The starting design was a nanobody (VHH) modeled against bacterial ribosome-binding factor A.

Target sequence: MAKIRTGRVGEQIKKELSLLIQTELKDPRIGFITVTGVDVTNDLSQAKVYLSVLGDEEQKTSSLKALDKANGYLRSELGKRIRLRHIPELIFKIDESIAYGSRIEKLLSDIDKDEK

Starting nanobody sequence: QVKLQESGGGLVQPGGSLRLSCASSVPLSRFNRMGWYRQAPGKQRELVAGIRGRDNKAYADSVKGRFTISRDDAKNTVFLQMNSLTTEDTAVYYCNALEVADYELYDYWGQGTQVTVSS

This is the structural model for those sequences.
Amino acid sequence: MAKIRTGRVGEQIKKELSLLIQTELKDPRIGFITVTGVDVTNDLSQAKVYLSVLGDEEQKTSSLKALDKANGYLRSELGKRIRLRHIPELIFKIDESIAYGSRIEKLLSDIDKDEK
Amino acid sequence: QVKLQESGGGLVQPGGSLRLSCASSVPLSRFNRMGWYRQAPGKQRELVAGIRGRDNKAYADSVKGRFTISRDDAKNTVFLQMNSLTTEDTAVYYCNALEVADYELYDYWGQGTQVTVSS
Repeated sequence: MAKIRTGRVGEQIKKELSLLIQTELKDPRIGFITVTGVDVTNDLSQAKVYLSVLGDEEQKTSSLKALDKANGYLRSELGKRIRLRHIPELIFKIDESIAYGSRIEKLLSDIDKDEK
Repeated sequence: QVKLQESGGGLVQPGGSLRLSCASSVPLSRFNRMGWYRQAPGKQRELVAGIRGRDNKAYADSVKGRFTISRDDAKNTVFLQMNSLTTEDTAVYYCNALEVADYELYDYWGQGTQVTVSS
């Protein structure tokens, strides 16, 4: 029961952060960030947010700093969109894992399936 | 429904140039982000260039300074100008668009266009 809830909370956070990044954050430094995964601690105190960022090293660093400065705003917006008593603290990390590349492979599979 | 159609691929010698086009069946103003991905044989598909609005652009390190993404809203078309091509740029290039609608994030993909850089 609790394990299923944390998994579902992680997926909800991933969806809502992805939407917020695409629609509400106007900072040009943030626009090419993709949320690749969210892991929530069992007590729901922290959410590790894994990111893929397009750009060179300077742009990646600048994007991460801009997103990190928006942390409080993002938590506030998540509170309006997700039914939780307490929104986890957001910890942003660059996704260097091949395992988080599986979204791209899934998109490739969907293209092949939808081809005429 | 939304359809994206790439064109402009082909065979080119190293040092050459190509311009890829991605025609959209709907106005580009619907999309929150558009971009170009590529996939070389045996490699994962990678995002190489992205555009949000008219002037917000980003590039992967491997193509920065050589590739330029742009858009023409009147023609519902996104372009990728590729200069100084090398054999490492050989791949199928895919147009991508992201749309947020009804609290969902949608990805749209073209069928891809082959770019081959060979002497």

Residues are numbered sequentially along each chain, not by an antibody scheme. All structures and binding outcomes here are predictions from modeled complexes, not measurements.

The nanobody sat across a helix and neighboring loops of the target. Its CDR3 lay along the helix, where V100 packed against target L19 and T23, L105 touched L19, and E104 formed a salt bridge with K15. Binder R33 in CDR1 and R52, N56 and A58 in CDR2 gathered around F32, in a target loop. R52 also hydrogen bonded to target Q22, and N56 to the backbone of target P28. In a second target loop, L54 met binder A58 and framework L47, while D56 contacted framework D61 and formed a salt bridge with framework K64.

Each variant was made from, and compared with, the best design so far, called the template. Mutated positions always belong to the binder.

## Variant 1

Changing I to V at position 51 (CDR2) and V to H at position 100 (CDR3) was predicted to destabilize the complex greatly. The variant could not be placed reliably on the target. I51 had only grazed target F32, whereas V100 had packed against target L19 and T23. A larger, polar histidine may suit that helical patch poorly, although neither mutation was tested alone.

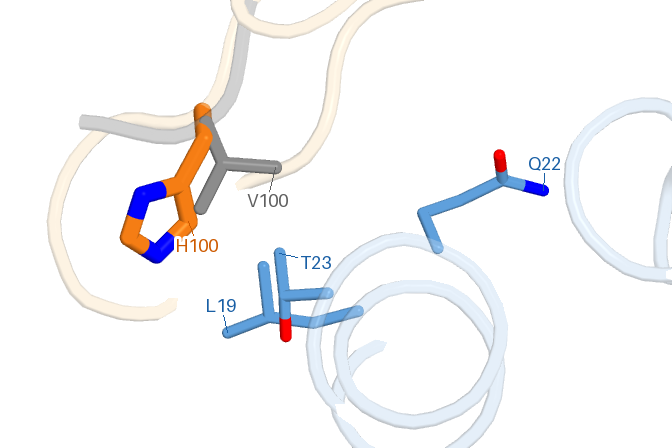
V to H at position 100 near target L19, Q22 and T23, with the old side chain gray, the new one orange and target residues blue. These views use one predicted model apiece and draw its polar contacts as dashes; the text goes by what most predictions agree on, which may be fewer bonds.

## Variant 2

D to L at position 107, in CDR3, was expected to hurt. D107 had made no consistent target contact, yet the variant's binding mode became uncertain. The contacts did not explain this, though the aspartate may have helped to shape CDR3.

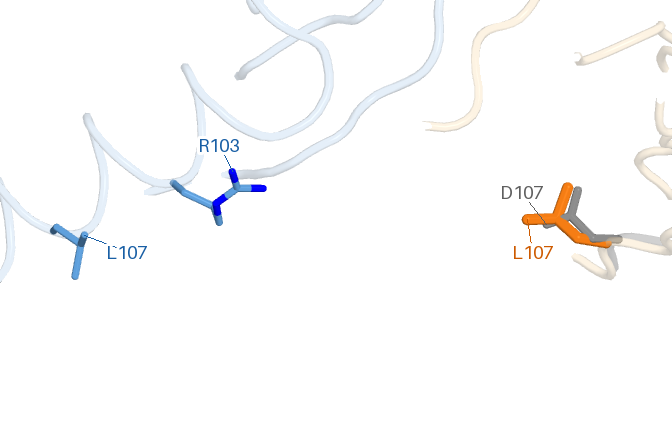
D to L at binder position 107, with the target's own R103 and L107.

## Variant 3

G to I at position 50 (CDR2), combined with D to A at position 107, was far inferior by the score. No dependable pose emerged. G50 had lain at the edge of contact with target F32 and L54, where a branched side chain may not fit. The variant also lacked D107, whose replacement had already been unfavorable, so crowding could not be singled out.

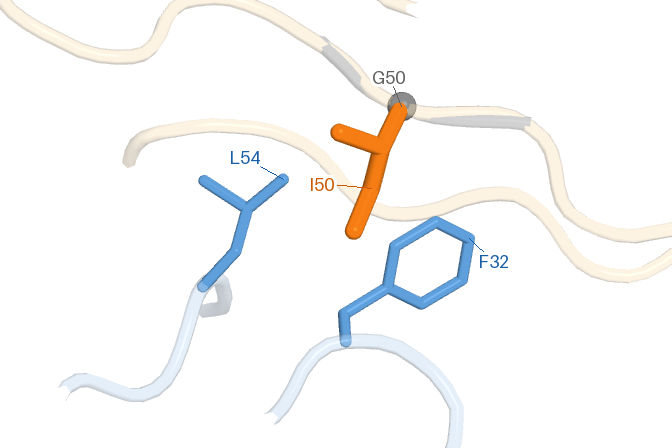
G to I at position 50, overlaid on the template pose, with target F32 and L54.

## Variant 4

Together, A to L at position 58 (CDR2) and E to L at position 104 (CDR3) were expected to reduce affinity sharply. The modeled placement was unreliable. A58 had fitted against target F32 and L54, and leucine may have been too bulky there. Leucine at 104 could not replace the salt bridge to target K15. Either change could have been responsible.

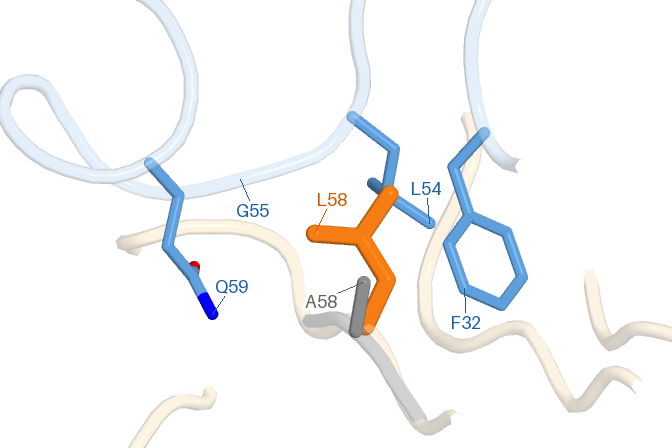
A to L at position 58, overlaid on the template pose, with target F32, L54, G55 and Q59.

## Variant 5

Y to F at position 59, in CDR2, left predicted affinity about the same. Without its hydroxyl, the ring still brushed target L54 and G55 but no longer reached D56. Binder N56 also lost its hydrogen bond to the backbone of target P28. The hydroxyl appeared dispensable, and the starting design remained the template.

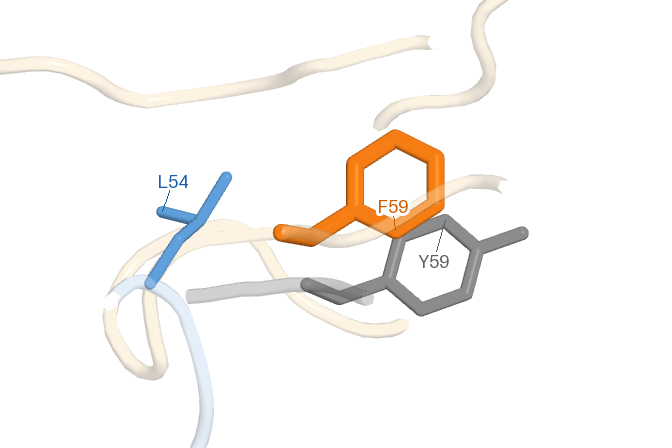
Y to F at position 59, beside target L54.

## Variant 6

The pairing of A to S at position 58 with N to Q at position 96 (CDR3) was predicted to stabilize the complex, and it became the template. Small, polar S58 kept the contact with target L54 but left F32, while position 96 had no consistent target contact before or after.

The nanobody also shifted. Its R33 gained packing on target Q22 and a hydrogen bond to the backbone of target I33, and its L47 reached F32. In exchange, binder R52 lost its contacts with Q22 and G31, and N56 left F32. The benefit may have come from this reseating, but could not be assigned to either mutation.

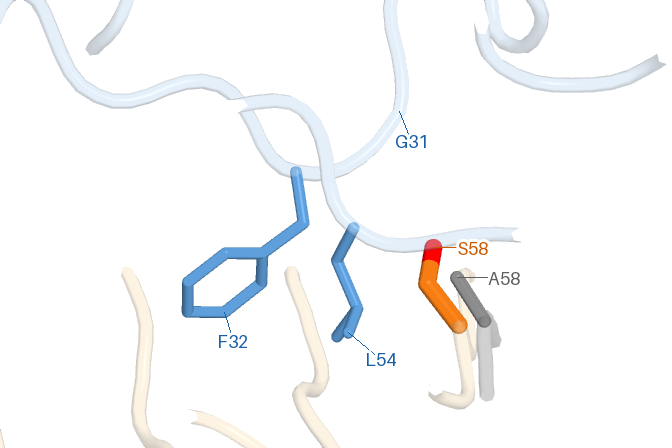
A to S at position 58, with target G31, F32 and L54.

## Variant 7

Substituting R to Q at position 33 (CDR1) and Y to R at position 103 (CDR3) was expected to enhance affinity. Both mutations were carried forward. Q33 retained the arginine's packing on target Q22 and F32 and its bond to the I33 backbone, but traded a hydrogen bond to T34 for one to Q22. Its amide, able to both donate and accept, suited these polar partners.

Y103 had only skimmed target K15 and L19, whereas R103 formed a salt bridge with target E16, despite lying near the like charge of target R81. Binder R52 also gained packing on I30 and G31, and V100 on Q22. Either mutation, or both, may have supplied the gain.

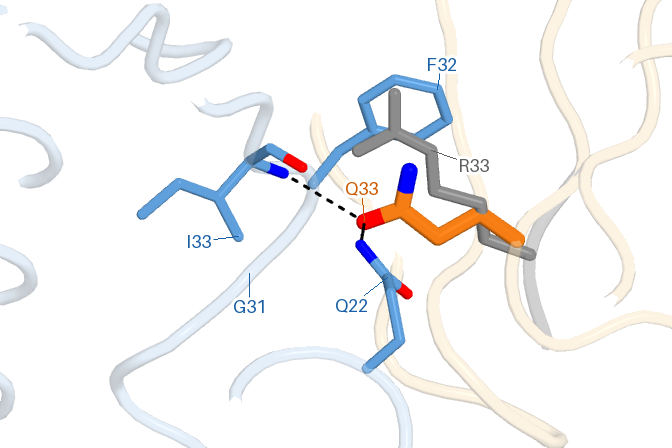
R to Q at position 33, with the old binder overlaid on the new pose, among target Q22, G31, F32 and I33.

## Variant 8

G to S at position 50 with Y to H at position 106 (CDR3) was expected to hurt badly. The binding mode was left unresolved. Even serine may have crowded target F32 and L54, which G50 had just reached. Y106 had no regular target contact, but an indirect effect on CDR3 could not be excluded.

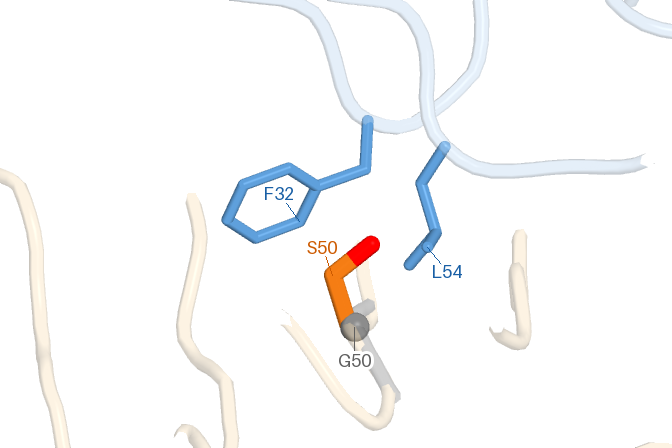
G to S at position 50, overlaid on the template pose, near target F32 and L54.

## Variant 9

On its own, I to S at position 51 was superior by the score and gave the next template. Both residues made only marginal contact with target F32, so the contacts did not account for the improvement. The smaller side chain may have let CDR2 settle differently.

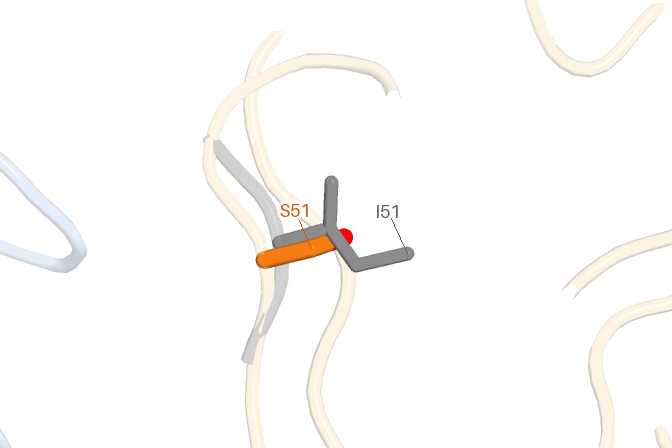
I to S at position 51, with no target residue close enough to be drawn.

## Variant 10

A variant carrying Y to R at position 59 and E to Y at position 104 was predicted to be much less stable as a complex. R59 brushed target L54 and G55 as the tyrosine had. Y104, however, gave up the salt bridge to target K15 for a faint contact with L19. The lost charge pair was the likelier cause, although it was not isolated.

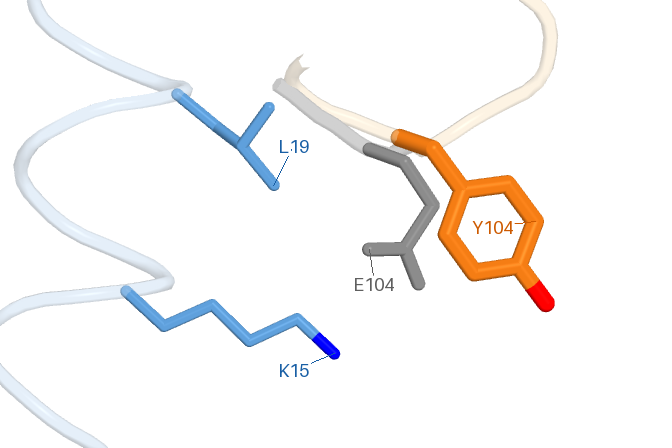
E to Y at position 104, with target K15 and L19.

## Variant 11

Affinity was expected to fall with N to S at position 56, in CDR2. In the template, N56 hydrogen bonded to the backbone of target P28 and I30. S56 made neither bond and merely grazed P28 and G31, suggesting that this loop called for the reach of the asparagine amide.

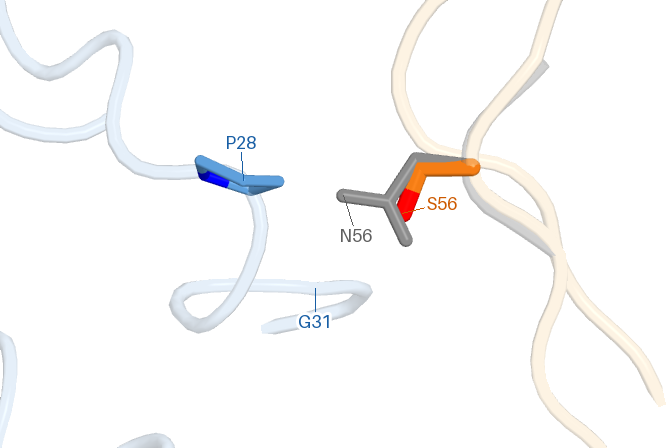
N to S at position 56, with the old binder overlaid on the new pose, beside target P28 and G31.

## Variant 12

S to Y at position 58 was predicted to destabilize the complex severely. S58 had packed on target L54 and hydrogen bonded to Q59. The tyrosine touched more of the target, packing on G31, F32, L54 and Q59 and bonding to the P28 backbone, and binder N56 gained packing on P28.

However, the hydrogen bond to Q59 disappeared, binder Q33 lost its bond to the I33 backbone, and R52 lost both its bond to the I30 backbone and its packing on G31. The large ring apparently gained its own contacts at the expense of more valuable ones nearby.

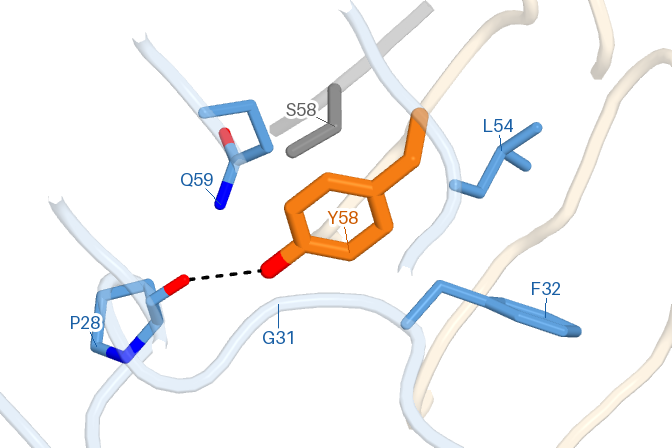
S to Y at position 58, among target P28, G31, F32, L54 and Q59.

## Variant 13

R to Y at position 52 (CDR2), with the reversion R to Y at position 103, was markedly inferior by the score. No trustworthy pose was obtained. R52 had hydrogen bonded to the backbone of target I21, L25 and I30, an arrangement that suits a guanidinium group and that one hydroxyl could hardly reproduce. Y103 could not keep the salt bridge to target E16. Tyrosine at 103 had allowed a defined pose earlier, which cast more suspicion on position 52.

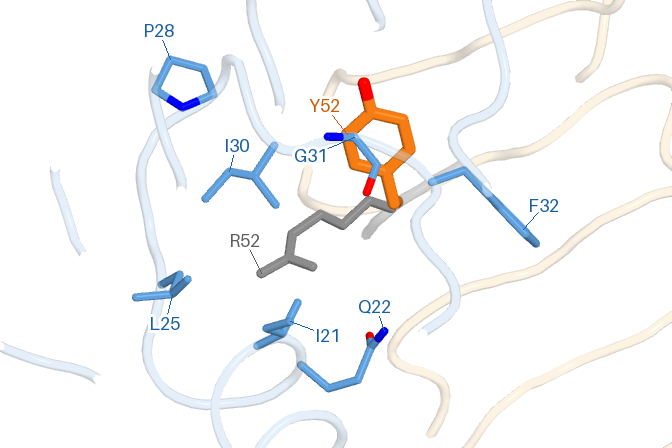
R to Y at position 52, overlaid on the template pose, with target I21, Q22, L25, P28, I30, G31 and F32.

## Variant 14

Y to F at position 59 plus L to E at position 105 (CDR3) was expected neither to help nor to hurt. F59 kept the light contacts with target L54 and G55. L105 had packed on target S18 and L19, and the glutamate hydrogen bonded to S18 while still resting on L19, an apparently even exchange. The template was retained.

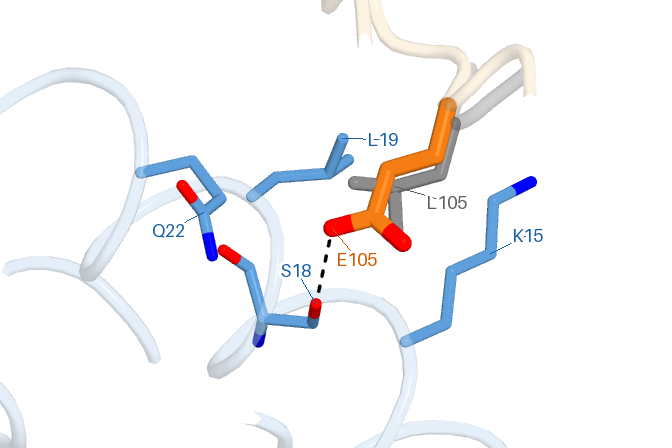
L to E at position 105, with target K15, S18, L19 and Q22.

## Variant 15

Introducing G to L at position 50 and N to H at position 56 was expected to reduce affinity greatly. The variant had no well-defined placement. Leucine may have crowded target F32 and L54, and the histidine ring may have missed the bonds that N56 made to the backbone of target P28 and I30. Their effects could not be separated.

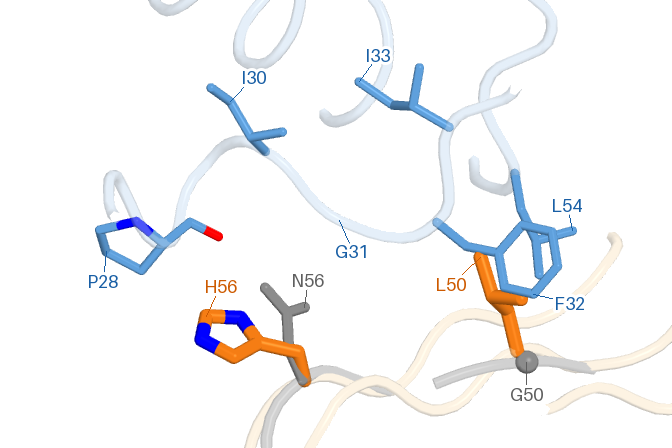
G to L at position 50 and N to H at position 56, overlaid on the template pose, with target P28, I30, G31, F32, I33 and L54.

## Variant 16

With E to M at position 99 (CDR3) and L to E at position 105, the score was essentially unchanged. Neither residue at 99 held a consistent target contact. E105 again hydrogen bonded to target S18, this time without packing on L19. Neither mutation was kept.

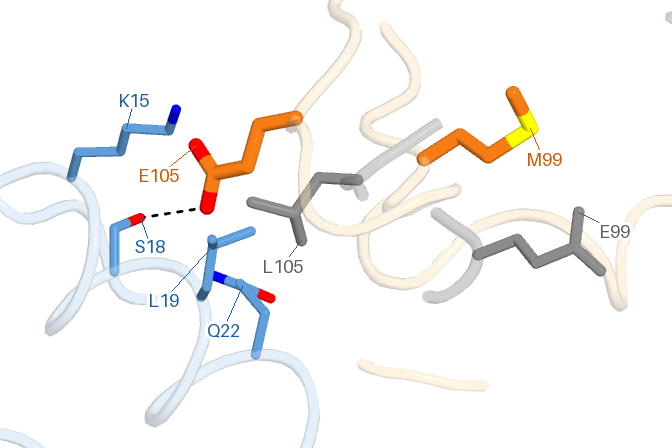
E to M at position 99 and L to E at position 105, with target K15, S18, L19 and Q22.

## Variant 17

L to E at position 105, made alone, had little effect on the predicted stability of the complex. E105 hydrogen bonded to target S18 and packed on L19, while binder N32 lost its packing on Q22. This part of the helix, with a hydroxyl beside a hydrophobic side chain, seemed to accept either residue. L105 stayed in the template.

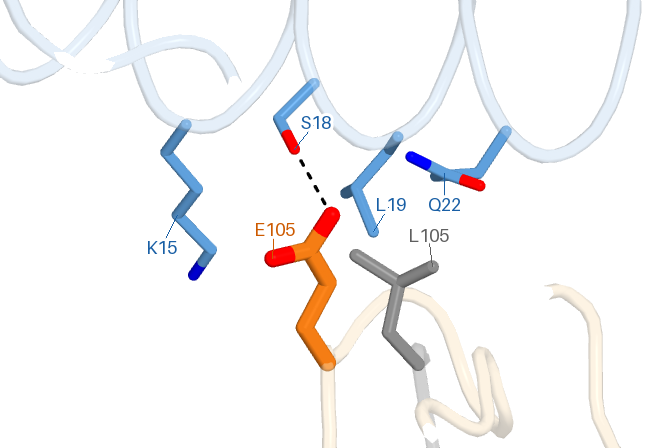
L to E at position 105, beside target K15, S18, L19 and Q22.

## Variant 18

G to Q at position 35 (CDR1), alongside E to Y at position 104, was expected to hurt considerably. The pose could not be established. G35 had been just within reach of target F32, where glutamine may have lacked room. Tyrosine at 104 again removed the acidic partner of target K15, so either mutation could have contributed.

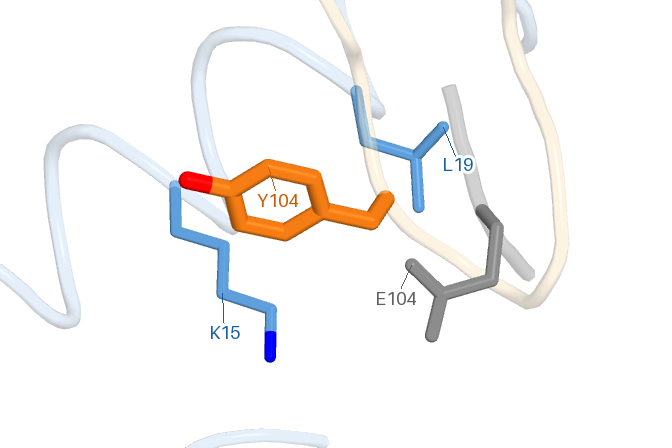
E to Y at position 104, near target K15 and L19.

## The final design

The best design was variant 9, which was far superior to the start by the score and had a confidently predicted interface. It carried R to Q at position 33, I to S at 51, A to S at 58, N to Q at 96 and Y to R at 103.

Final nanobody sequence: QVKLQESGGGLVQPGGSLRLSCASSVPLSRFNQMGWYRQAPGKQRELVAGSRGRDNKSYADSVKGRFTISRDDAKNTVFLQMNSLTTEDTAVYYCQALEVADRELYDYWGQGTQVTVSS

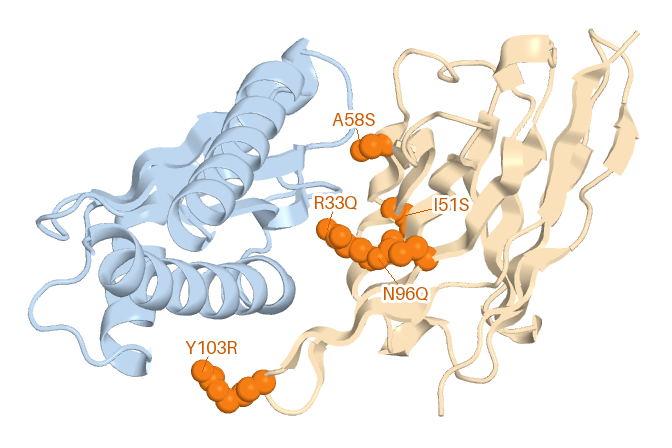
The final complex, with the target pale blue, the binder pale orange and side chains that differ from the start as orange spheres.

Along the target helix, the predictions favored complementary charges beside hydrophobic packing. Binder E104 paired with K15 and R103 with E16, while compact V100 covered L19, Q22 and T23. Binder N32 and L98 added contacts with Q22, and position 105 accepted leucine or glutamate.

Around the target loop bearing F32, the favored side chains were hydrogen bond donors that reached the backbone: binder Q33 to I33, R52 to I21, L25 and I30, and N56 to P28 and I30. A small serine at 58 met target L54 and Q59. The framework completed the site, with L47 on F32 and L54, and K64 paired with D56. Serine was also favored over isoleucine at 51, for reasons the contacts did not reveal.

The predictions argued most directly against a bulky ring at 58, shortening N56 to serine, and leucine in place of D107. Variants that replaced G35, G50, R52, V100 or E104 also fared much worse, though always with a second mutation present. Overall, the modeled complexes favored keeping the salt bridges and backbone hydrogen bonds, and leaving room for target F32 and L54.